The target is a metallopeptidase family protein from Phycisphaerae.

Target sequence: MRQRGPSGPKESRRARSVTEEQRAWFDALVDEAVGELPEGVLAVLDETPLVVLDEPTPEILKSVGMDPSEPGAGASLFGLHSGIAITDRSITHSGELPSQIHIFRRGLIEHVGGWRRLERDASAVDELYEEIRVTLLHEIGHQMGLDEDDLEGLGYD

Starting minibinder: DLEELIRRLEAAVEAGDPEADELYEELLRFYAEAAAASEEARREFASQLKRSNRELAKAFFRYVMSQ

Computed backbone of the complex, before any changes:
Amino acid sequence: MRQRGPSGPKESRRARSVTEEQRAWFDALVDEAVGELPEGVLAVLDETPLVVLDEPTPEILKSVGMDPSEPGAGASLFGLHSGIAITDRSITHSGELPSQIHIFRRGLIEHVGGWRRLERDASAVDELYEEIRVTLLHEIGHQMGLDEDDLEGLGYD
Amino acid sequence: DLEELIRRLEAAVEAGDPEADELYEELLRFYAEAAAASEEARREFASQLKRSNRELAKAFFRYVMSQ
């Protein structure tokens, strides 16, 4: 998973729910980043669903060792690769459940200074695009068999 | 044979042999076959490559992710 660093500066403003227009704008940026990935990397996404959520569910937070009741937990995660659909082992006998990749809107938006900064500062949009791209490559790297040390060594942390 | 391919690629990279490019493409084909077979096979390929030569594995996945 890719997540907020422990010492990163953060705006202390009240979090707002993501509007439908904001969601559509963010998702278009994700689509652009996906379209610019190398073809060999894109092939991974043909077999691995990419799911964009506003924030991780409590079950997702627990699965990565985070406390859902902690303030700011819903904004601490940028992306996640899950290898097997752990909650639904009854679907297959062999345990060959499909992997999936999550991207989390709230975490990434807050990481680059929130919607206010994005509306006023074009460099924040460039930063968000790069963070989305790095998060995609990080989680796709997991699908390709890389661990956290490998991804750090490649610069996708 | 994946182990033999890895040895040939190691030698080509150390020697600066342009054959390394062709061997990277062959290694990519091995990876693609493992990935098509199963998620477990993909992870085992990556694990085997890393165990054989960690620096080569890093270079290979950088190549794949930069294509």

All structures and binding effects here were computed by a model that predicts complexes and assesses their interfaces; none was measured.

Round 1 made E39D and F61V together, and the pair was predicted to strengthen binding. In binder helix 4, Phe61 had rested against target Leu146, whereas the smaller Val61 contacted target Met144, Leu146 and Leu154. In helix 3, Glu39 had hydrogen-bonded to target Ser99, and Asp39 bonded to that residue's backbone. A compact side chain may settle better into the hydrophobic patch, but neither edit can be credited alone. Both were kept, making this variant the parent, the running best on which further edits were made.

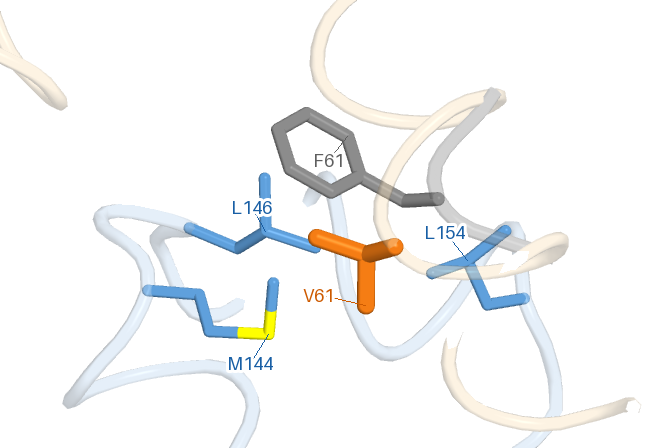
F61V beside target Met144, Leu146 and Leu154, with the old side chain in gray, the new one in orange and target residues in blue. Throughout, dashed lines are the polar contacts of just the one model drawn; the text goes by what most predictions agree on, which may be fewer bonds.

Round 2 combined R54Y with M65G and badly underperformed the parent in silico. Binder Arg54 had formed salt bridges with target Asp147 and Asp150, while Met65 lay against target Leu137, Ile140 and Tyr156. The variant could not be placed reliably. Tyrosine lacks the positive charge and glycine has no side chain to bury, so either loss could have been responsible.

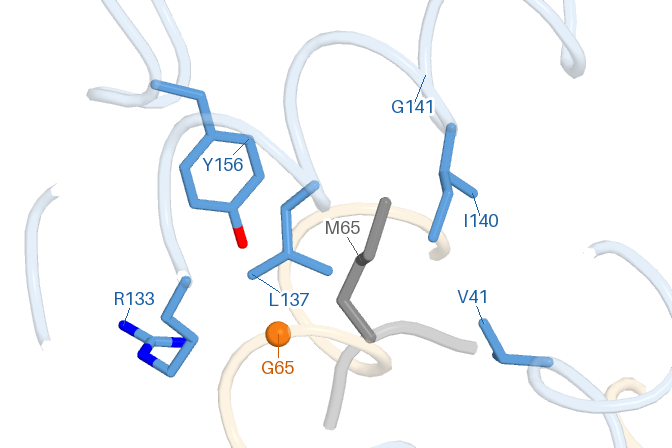
M65G with target Leu137, Ile140 and Tyr156 among the surrounding residues.

In round 3, R43M plus R54K was strongly disfavored by the calculation. In the parent, Arg43 touched target Ile86 and Arg54 paired with the two target aspartates; the variant gave no dependable binding mode. Lysine preserves the charge at 54, so arginine's reach or hydrogen-bonding geometry may matter there, although Met43 could equally have been the cause.

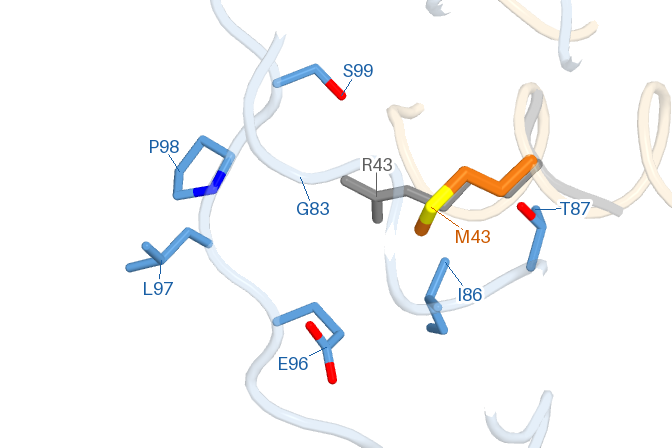
R43M overlaid on the parent's pose, near target Ile86, Glu96 and Ser99.

Round 4 tried Y31I in helix 2, which was predicted to weaken binding greatly. Binder Tyr31 had nestled against target Val44 and Met144 and hydrogen-bonded to the backbone of target Gln143. With isoleucine, the model found no convincing complex. Hydrophobicity alone was apparently insufficient in this shorter, branched side chain.

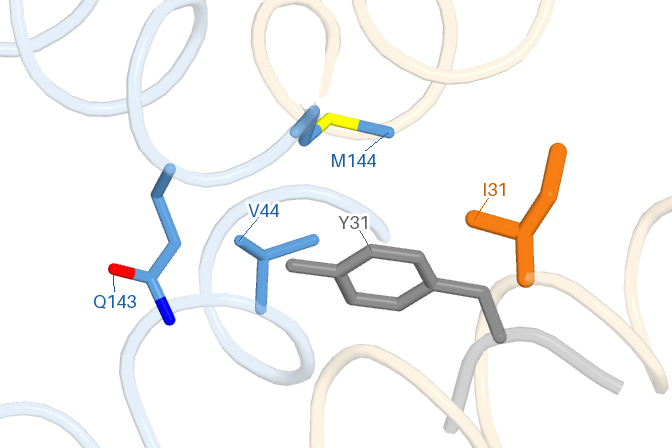
Y31I overlaid on the parent's pose, with target Val44, Gln143 and Met144.

R42L, the edit in round 5, was predicted to be harmful. From helix 3, binder Arg42 had lain along target Gln143, hydrogen-bonding to its backbone and to target Ser99. Leu42 contacted target Ile86 instead, the binder shifted, and its Lys50 lost the salt bridges to target Asp147 and Asp150. The arginine's polar contacts probably helped set the orientation of the whole helix.

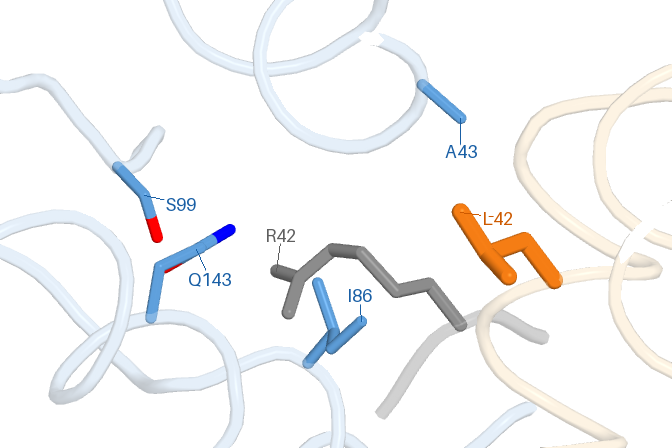
R42L among target Ala43, Ile86, Ser99 and Gln143.

Round 6 introduced Y31M, and the calculation disfavored it heavily. No trustworthy arrangement replaced the contacts of binder Tyr31 with target Val44, Gln143 and Met144. Methionine is longer and more flexible than isoleucine, but it too lacks the flat ring and hydroxyl, which may explain the similar result.

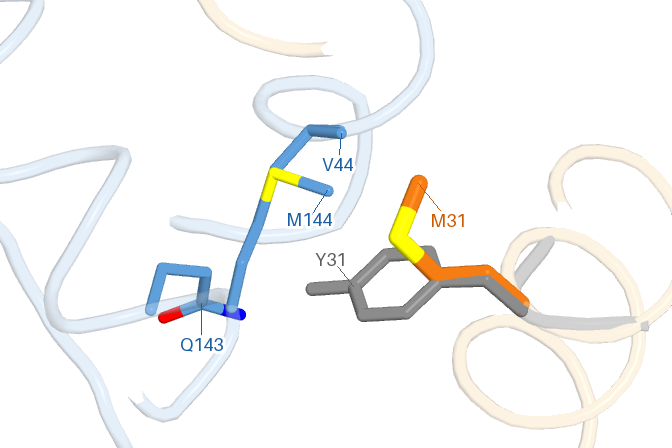
Y31M superimposed on the parent's pose, beside target Val44, Gln143 and Met144.

With V64L, round 7 underperformed in silico by a wide margin. Binder Val64, in helix 4, had fitted against target Gly40, Val41 and Met144, and the leucine variant's placement was uncertain. A glycine lets a neighboring helix approach closely, so there may have been no room for a longer side chain.

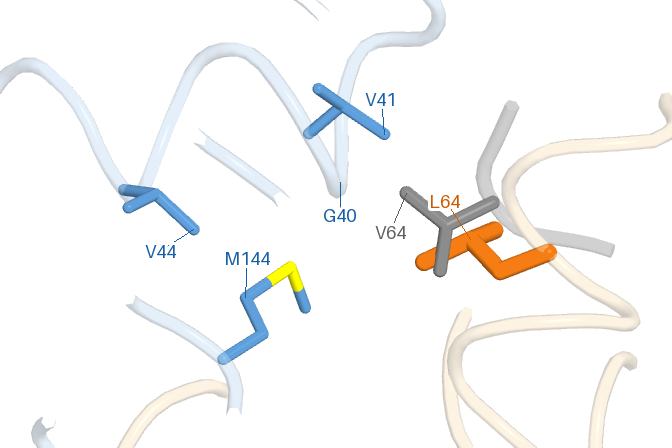
V64L facing target Gly40, Val41, Val44 and Met144.

Round 8 paired R54K with V61P and was predicted to be very harmful. The parent used Arg54 to engage target Asp147 and Asp150, and Val61 to cover target Met144, Leu146 and Leu154. The variant yielded no reliable complex. Proline could well have distorted helix 4, but R54K was also present in round 3, and neither pairing isolated its effect.

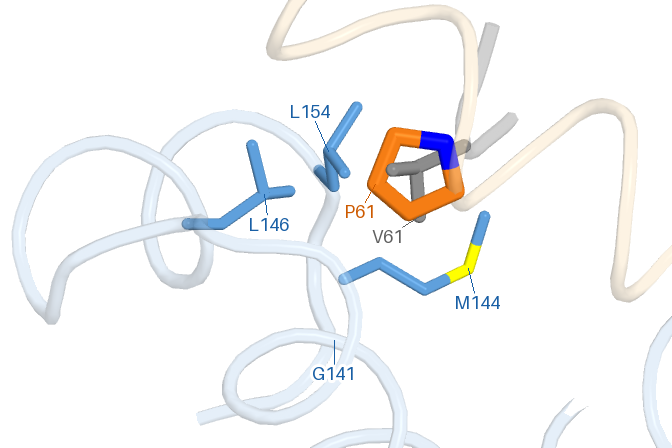
V61P overlaid on the parent's pose, near target Met144, Leu146 and Leu154.

Y31Q followed in round 9 and was predicted to weaken binding sharply. Glutamine can donate a hydrogen bond, as binder Tyr31 did to target Gln143, but offers little nonpolar surface to target Val44 and Met144. The model again could not settle on a placement, suggesting that a polar group alone was no substitute for tyrosine.

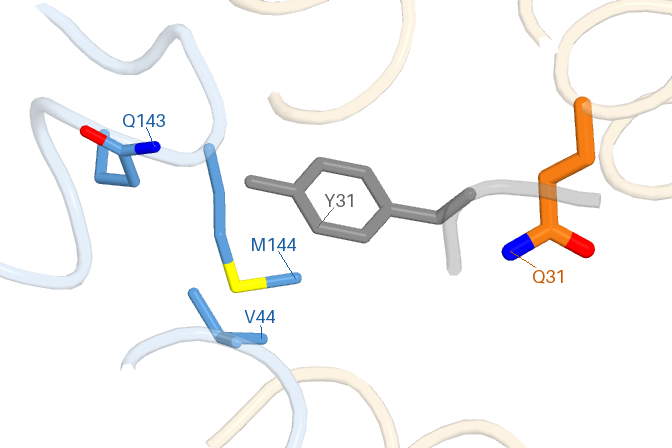
Y31Q laid onto the parent's pose, with target Val44, Gln143 and Met144.

Round 10 made A32L, which outperformed the parent in silico. Binder Ala32, in helix 2, had no consistent partner, while Leu32 reached target Glu39. The binder also moved: its Tyr31 left target Val44 and Met144 for Gly40, and its Arg42 lost the hydrogen bond to the backbone of target Gln143. The larger side chain plausibly added useful buried surface, though the rearrangement complicates that reading. Leu32 was carried forward.

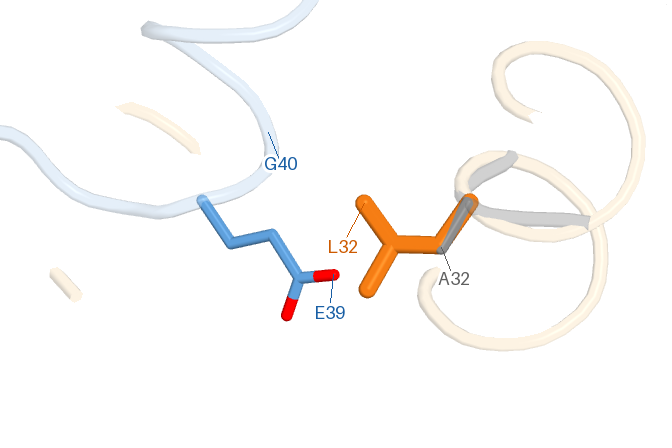
A32L near target Glu39 and Gly40, with the previous binder laid onto the new pose.

The calculation favored round 11's edit, K58R. Binder Lys58, in helix 4, already formed salt bridges with target Asp147 and Asp150. Arg58 kept both, and binder Arg62 gained contact with target Asp150. Since the charge was unchanged, the benefit may have come from the broad guanidinium group, which is well shaped for pairing with carboxylates. This variant became the parent.

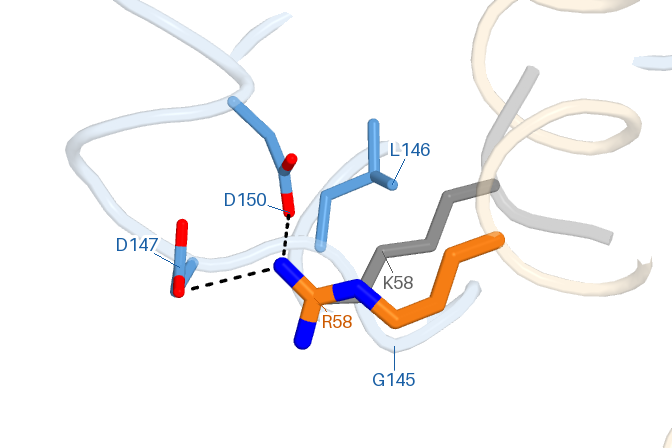
K58R alongside target Asp147 and Asp150.

Round 12 tested V61G, and predicted binding weakened. Binder Val61 had been seated on target Met144 and Leu146, which glycine only grazed, and binder Tyr31 lost its hold on target Gly40. Removing the side chain probably left a gap over the hydrophobic patch and may also have loosened the helix.

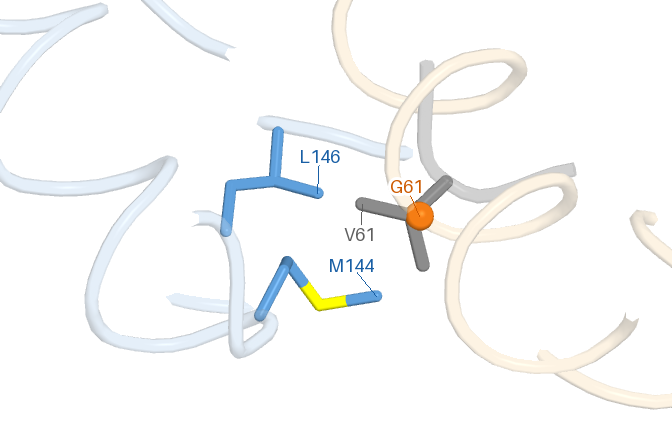
V61G opposite target Met144 and Leu146.

E25D in round 13 was predicted to be harmless, with no real gain. Neither glutamate nor aspartate at this helix 2 position made lasting contact with the target, which fits the indifference to side-chain length. The parent kept Glu25.

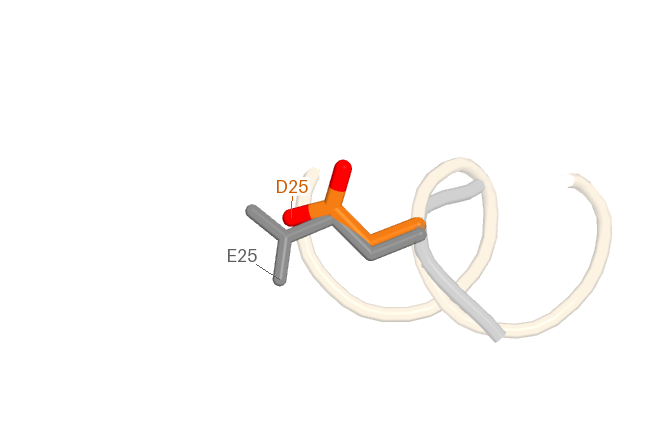
E25D on the binder, with no target residue near enough to be drawn.

Round 14 brought D39H and left predicted binding essentially unchanged. In this parent, binder Asp39 sat close to the like charges of target Asp46 and Glu47. His39 touched both without that repulsion, but binder Arg43 lost its contact with target Glu47. The effects may have offset each other, and Asp39 stayed.

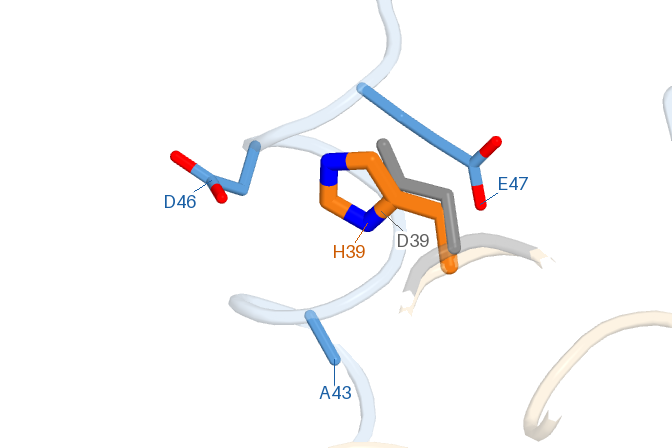
D39H next to target Ala43, Asp46 and Glu47.

In round 15, M65Y was predicted to be helpful. Binder Met65 had occupied a hydrophobic site that included target Val41, Leu137 and Tyr156. Tyr65 retained those partners, added target Ile140, and hydrogen-bonded to the backbone of target Leu137 and Gly141. The binder shifted too, returning Tyr31 to target Val44 and Met144 and moving Leu32 from target Glu39 to Ala43. Tyrosine seems to suit the site because its ring covers nonpolar surface while its hydroxyl reaches the main chain. The edit joined the parent.

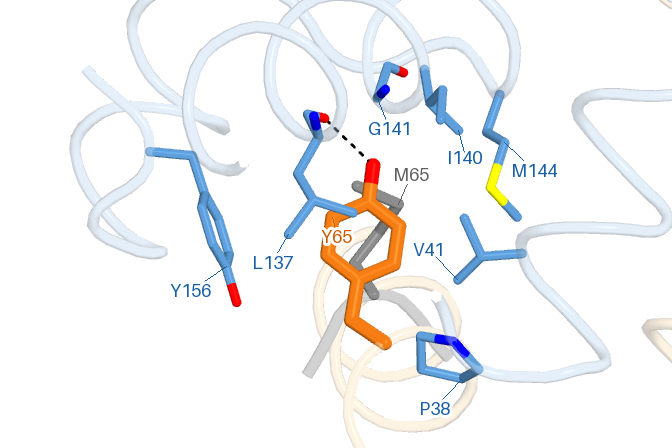
M65Y among target Val41, Leu137, Ile140, Gly141 and Tyr156.

Round 16, K50L, was strongly disfavored by the calculation. Binder Lys50, in helix 3, had bridged to target Asp147 and Asp150, whereas Leu50 merely leaned on target Gly145. That small nonpolar contact apparently could not repay the loss of charge pairing, even with binder Arg54 and Arg58 still present.

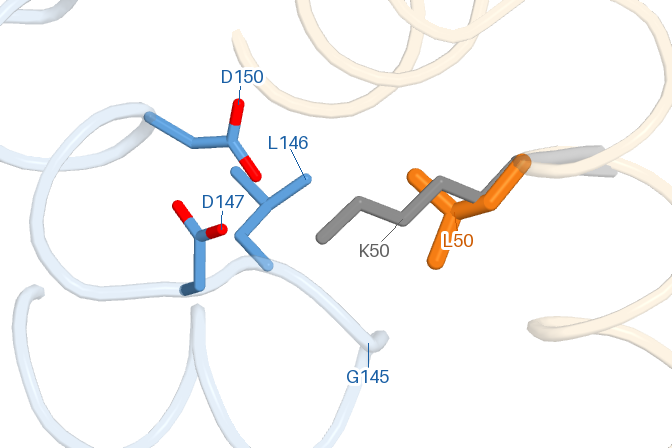
K50L near target Gly145, Leu146, Asp147 and Asp150.

For Y65R in round 17, the prediction was much weaker binding. Binder Tyr65 had combined backbone hydrogen bonds with close packing against target Val41, Leu137, Ile140 and Tyr156, and the arginine variant had no credible docked position. Burying a charge among those residues would likely be costly, consistent with the better showing of both methionine and tyrosine.

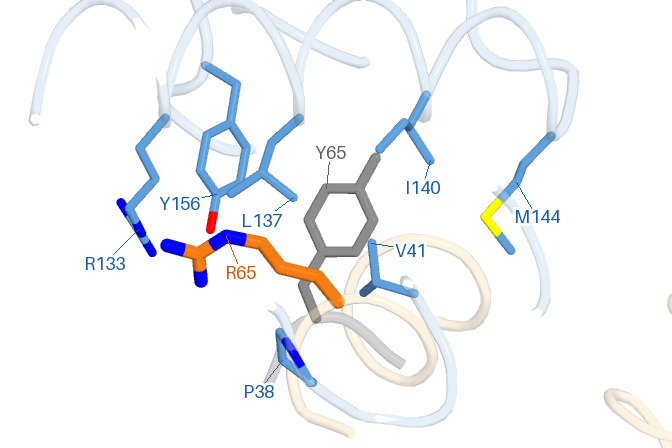
Y65R overlaid on the parent's pose, with target Val41, Leu137, Ile140 and Tyr156.

Round 18 substituted Y31W and severely underperformed in silico. Binder Tyr31 had contacted target Val44 and Met144. Trp31 kept Val44 but traded Met144 for Gly40 and Ala43, with a hydrogen bond to the Gly40 backbone. As the binder moved, its Leu32 came off target Ala43 and Val44, and its Ala35 came off target Glu47. The larger ring seems to have displaced its neighbors, so aromatic character alone did not reproduce tyrosine's fit.

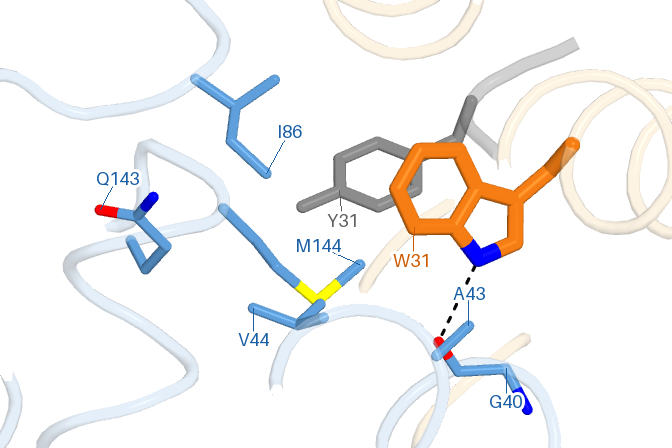
Y31W beside target Gly40, Ala43, Val44 and Met144.

Round 19 made Q67Y, which was disfavored by the calculation. At the binder's C-terminus, glutamine and tyrosine alike only brushed target Pro38, so the contacts do not explain the decline. Gln67 was retained.

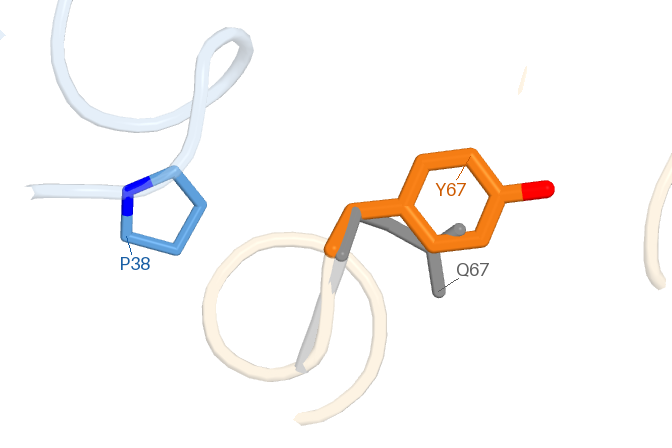
Q67Y near target Pro38.

The best design overall was the one from round 15, carrying A32L, E39D, K58R, F61V and M65Y. It far outperformed the starting minibinder in silico, and its interface was predicted with confidence.

Final sequence: DLEELIRRLEAAVEAGDPEADELYEELLRFYLEAAAASDEARREFASQLKRSNRELARAFVRYVYSQ

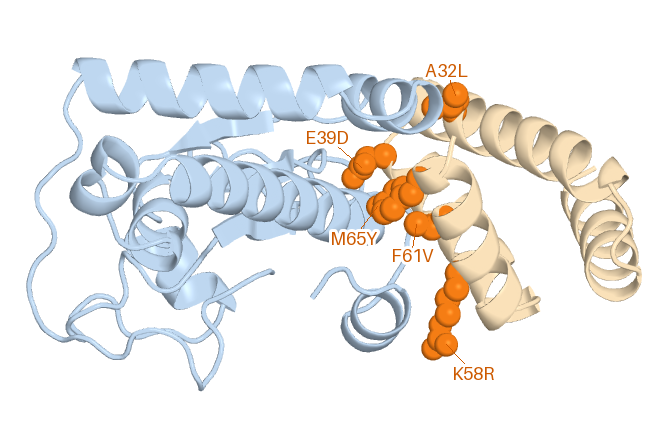
The whole final complex, with the target in pale blue, the binder in pale orange and side chains that differ from the start as orange spheres.

The predictions favor a binder that covers the target's hydrophobic surface around Met144 with closely sized side chains. On helix 2, that means Tyr31 against target Val44 and Met144, with Leu32 beside it on target Ala43 and Val44. On helix 4, it means compact valines at 61 and 64, and a tyrosine at 65 that both packs and hydrogen-bonds to the target backbone. Val61 did better than glycine, although its advantage over phenylalanine was seen only together with E39D.

Around that core, the predictions favor positive charge facing target Asp147 and Asp150, supplied by binder Lys50, Arg54 and Arg58. Single edits support Lys50 and Arg58, while the case for Arg54 rests on its salt bridges and on paired edits. Binder position 42 is best served by a long hydrogen-bond donor, with arginine reaching target Ser99 and Gln143. Binder positions 25 and 39 tolerated aspartate and histidine, respectively. The changes to avoid are replacing Tyr31, enlarging Val64, swapping Arg42 or Lys50 for leucine and placing a charge at 65, and probably also putting glycine or proline on the binding face of helix 4.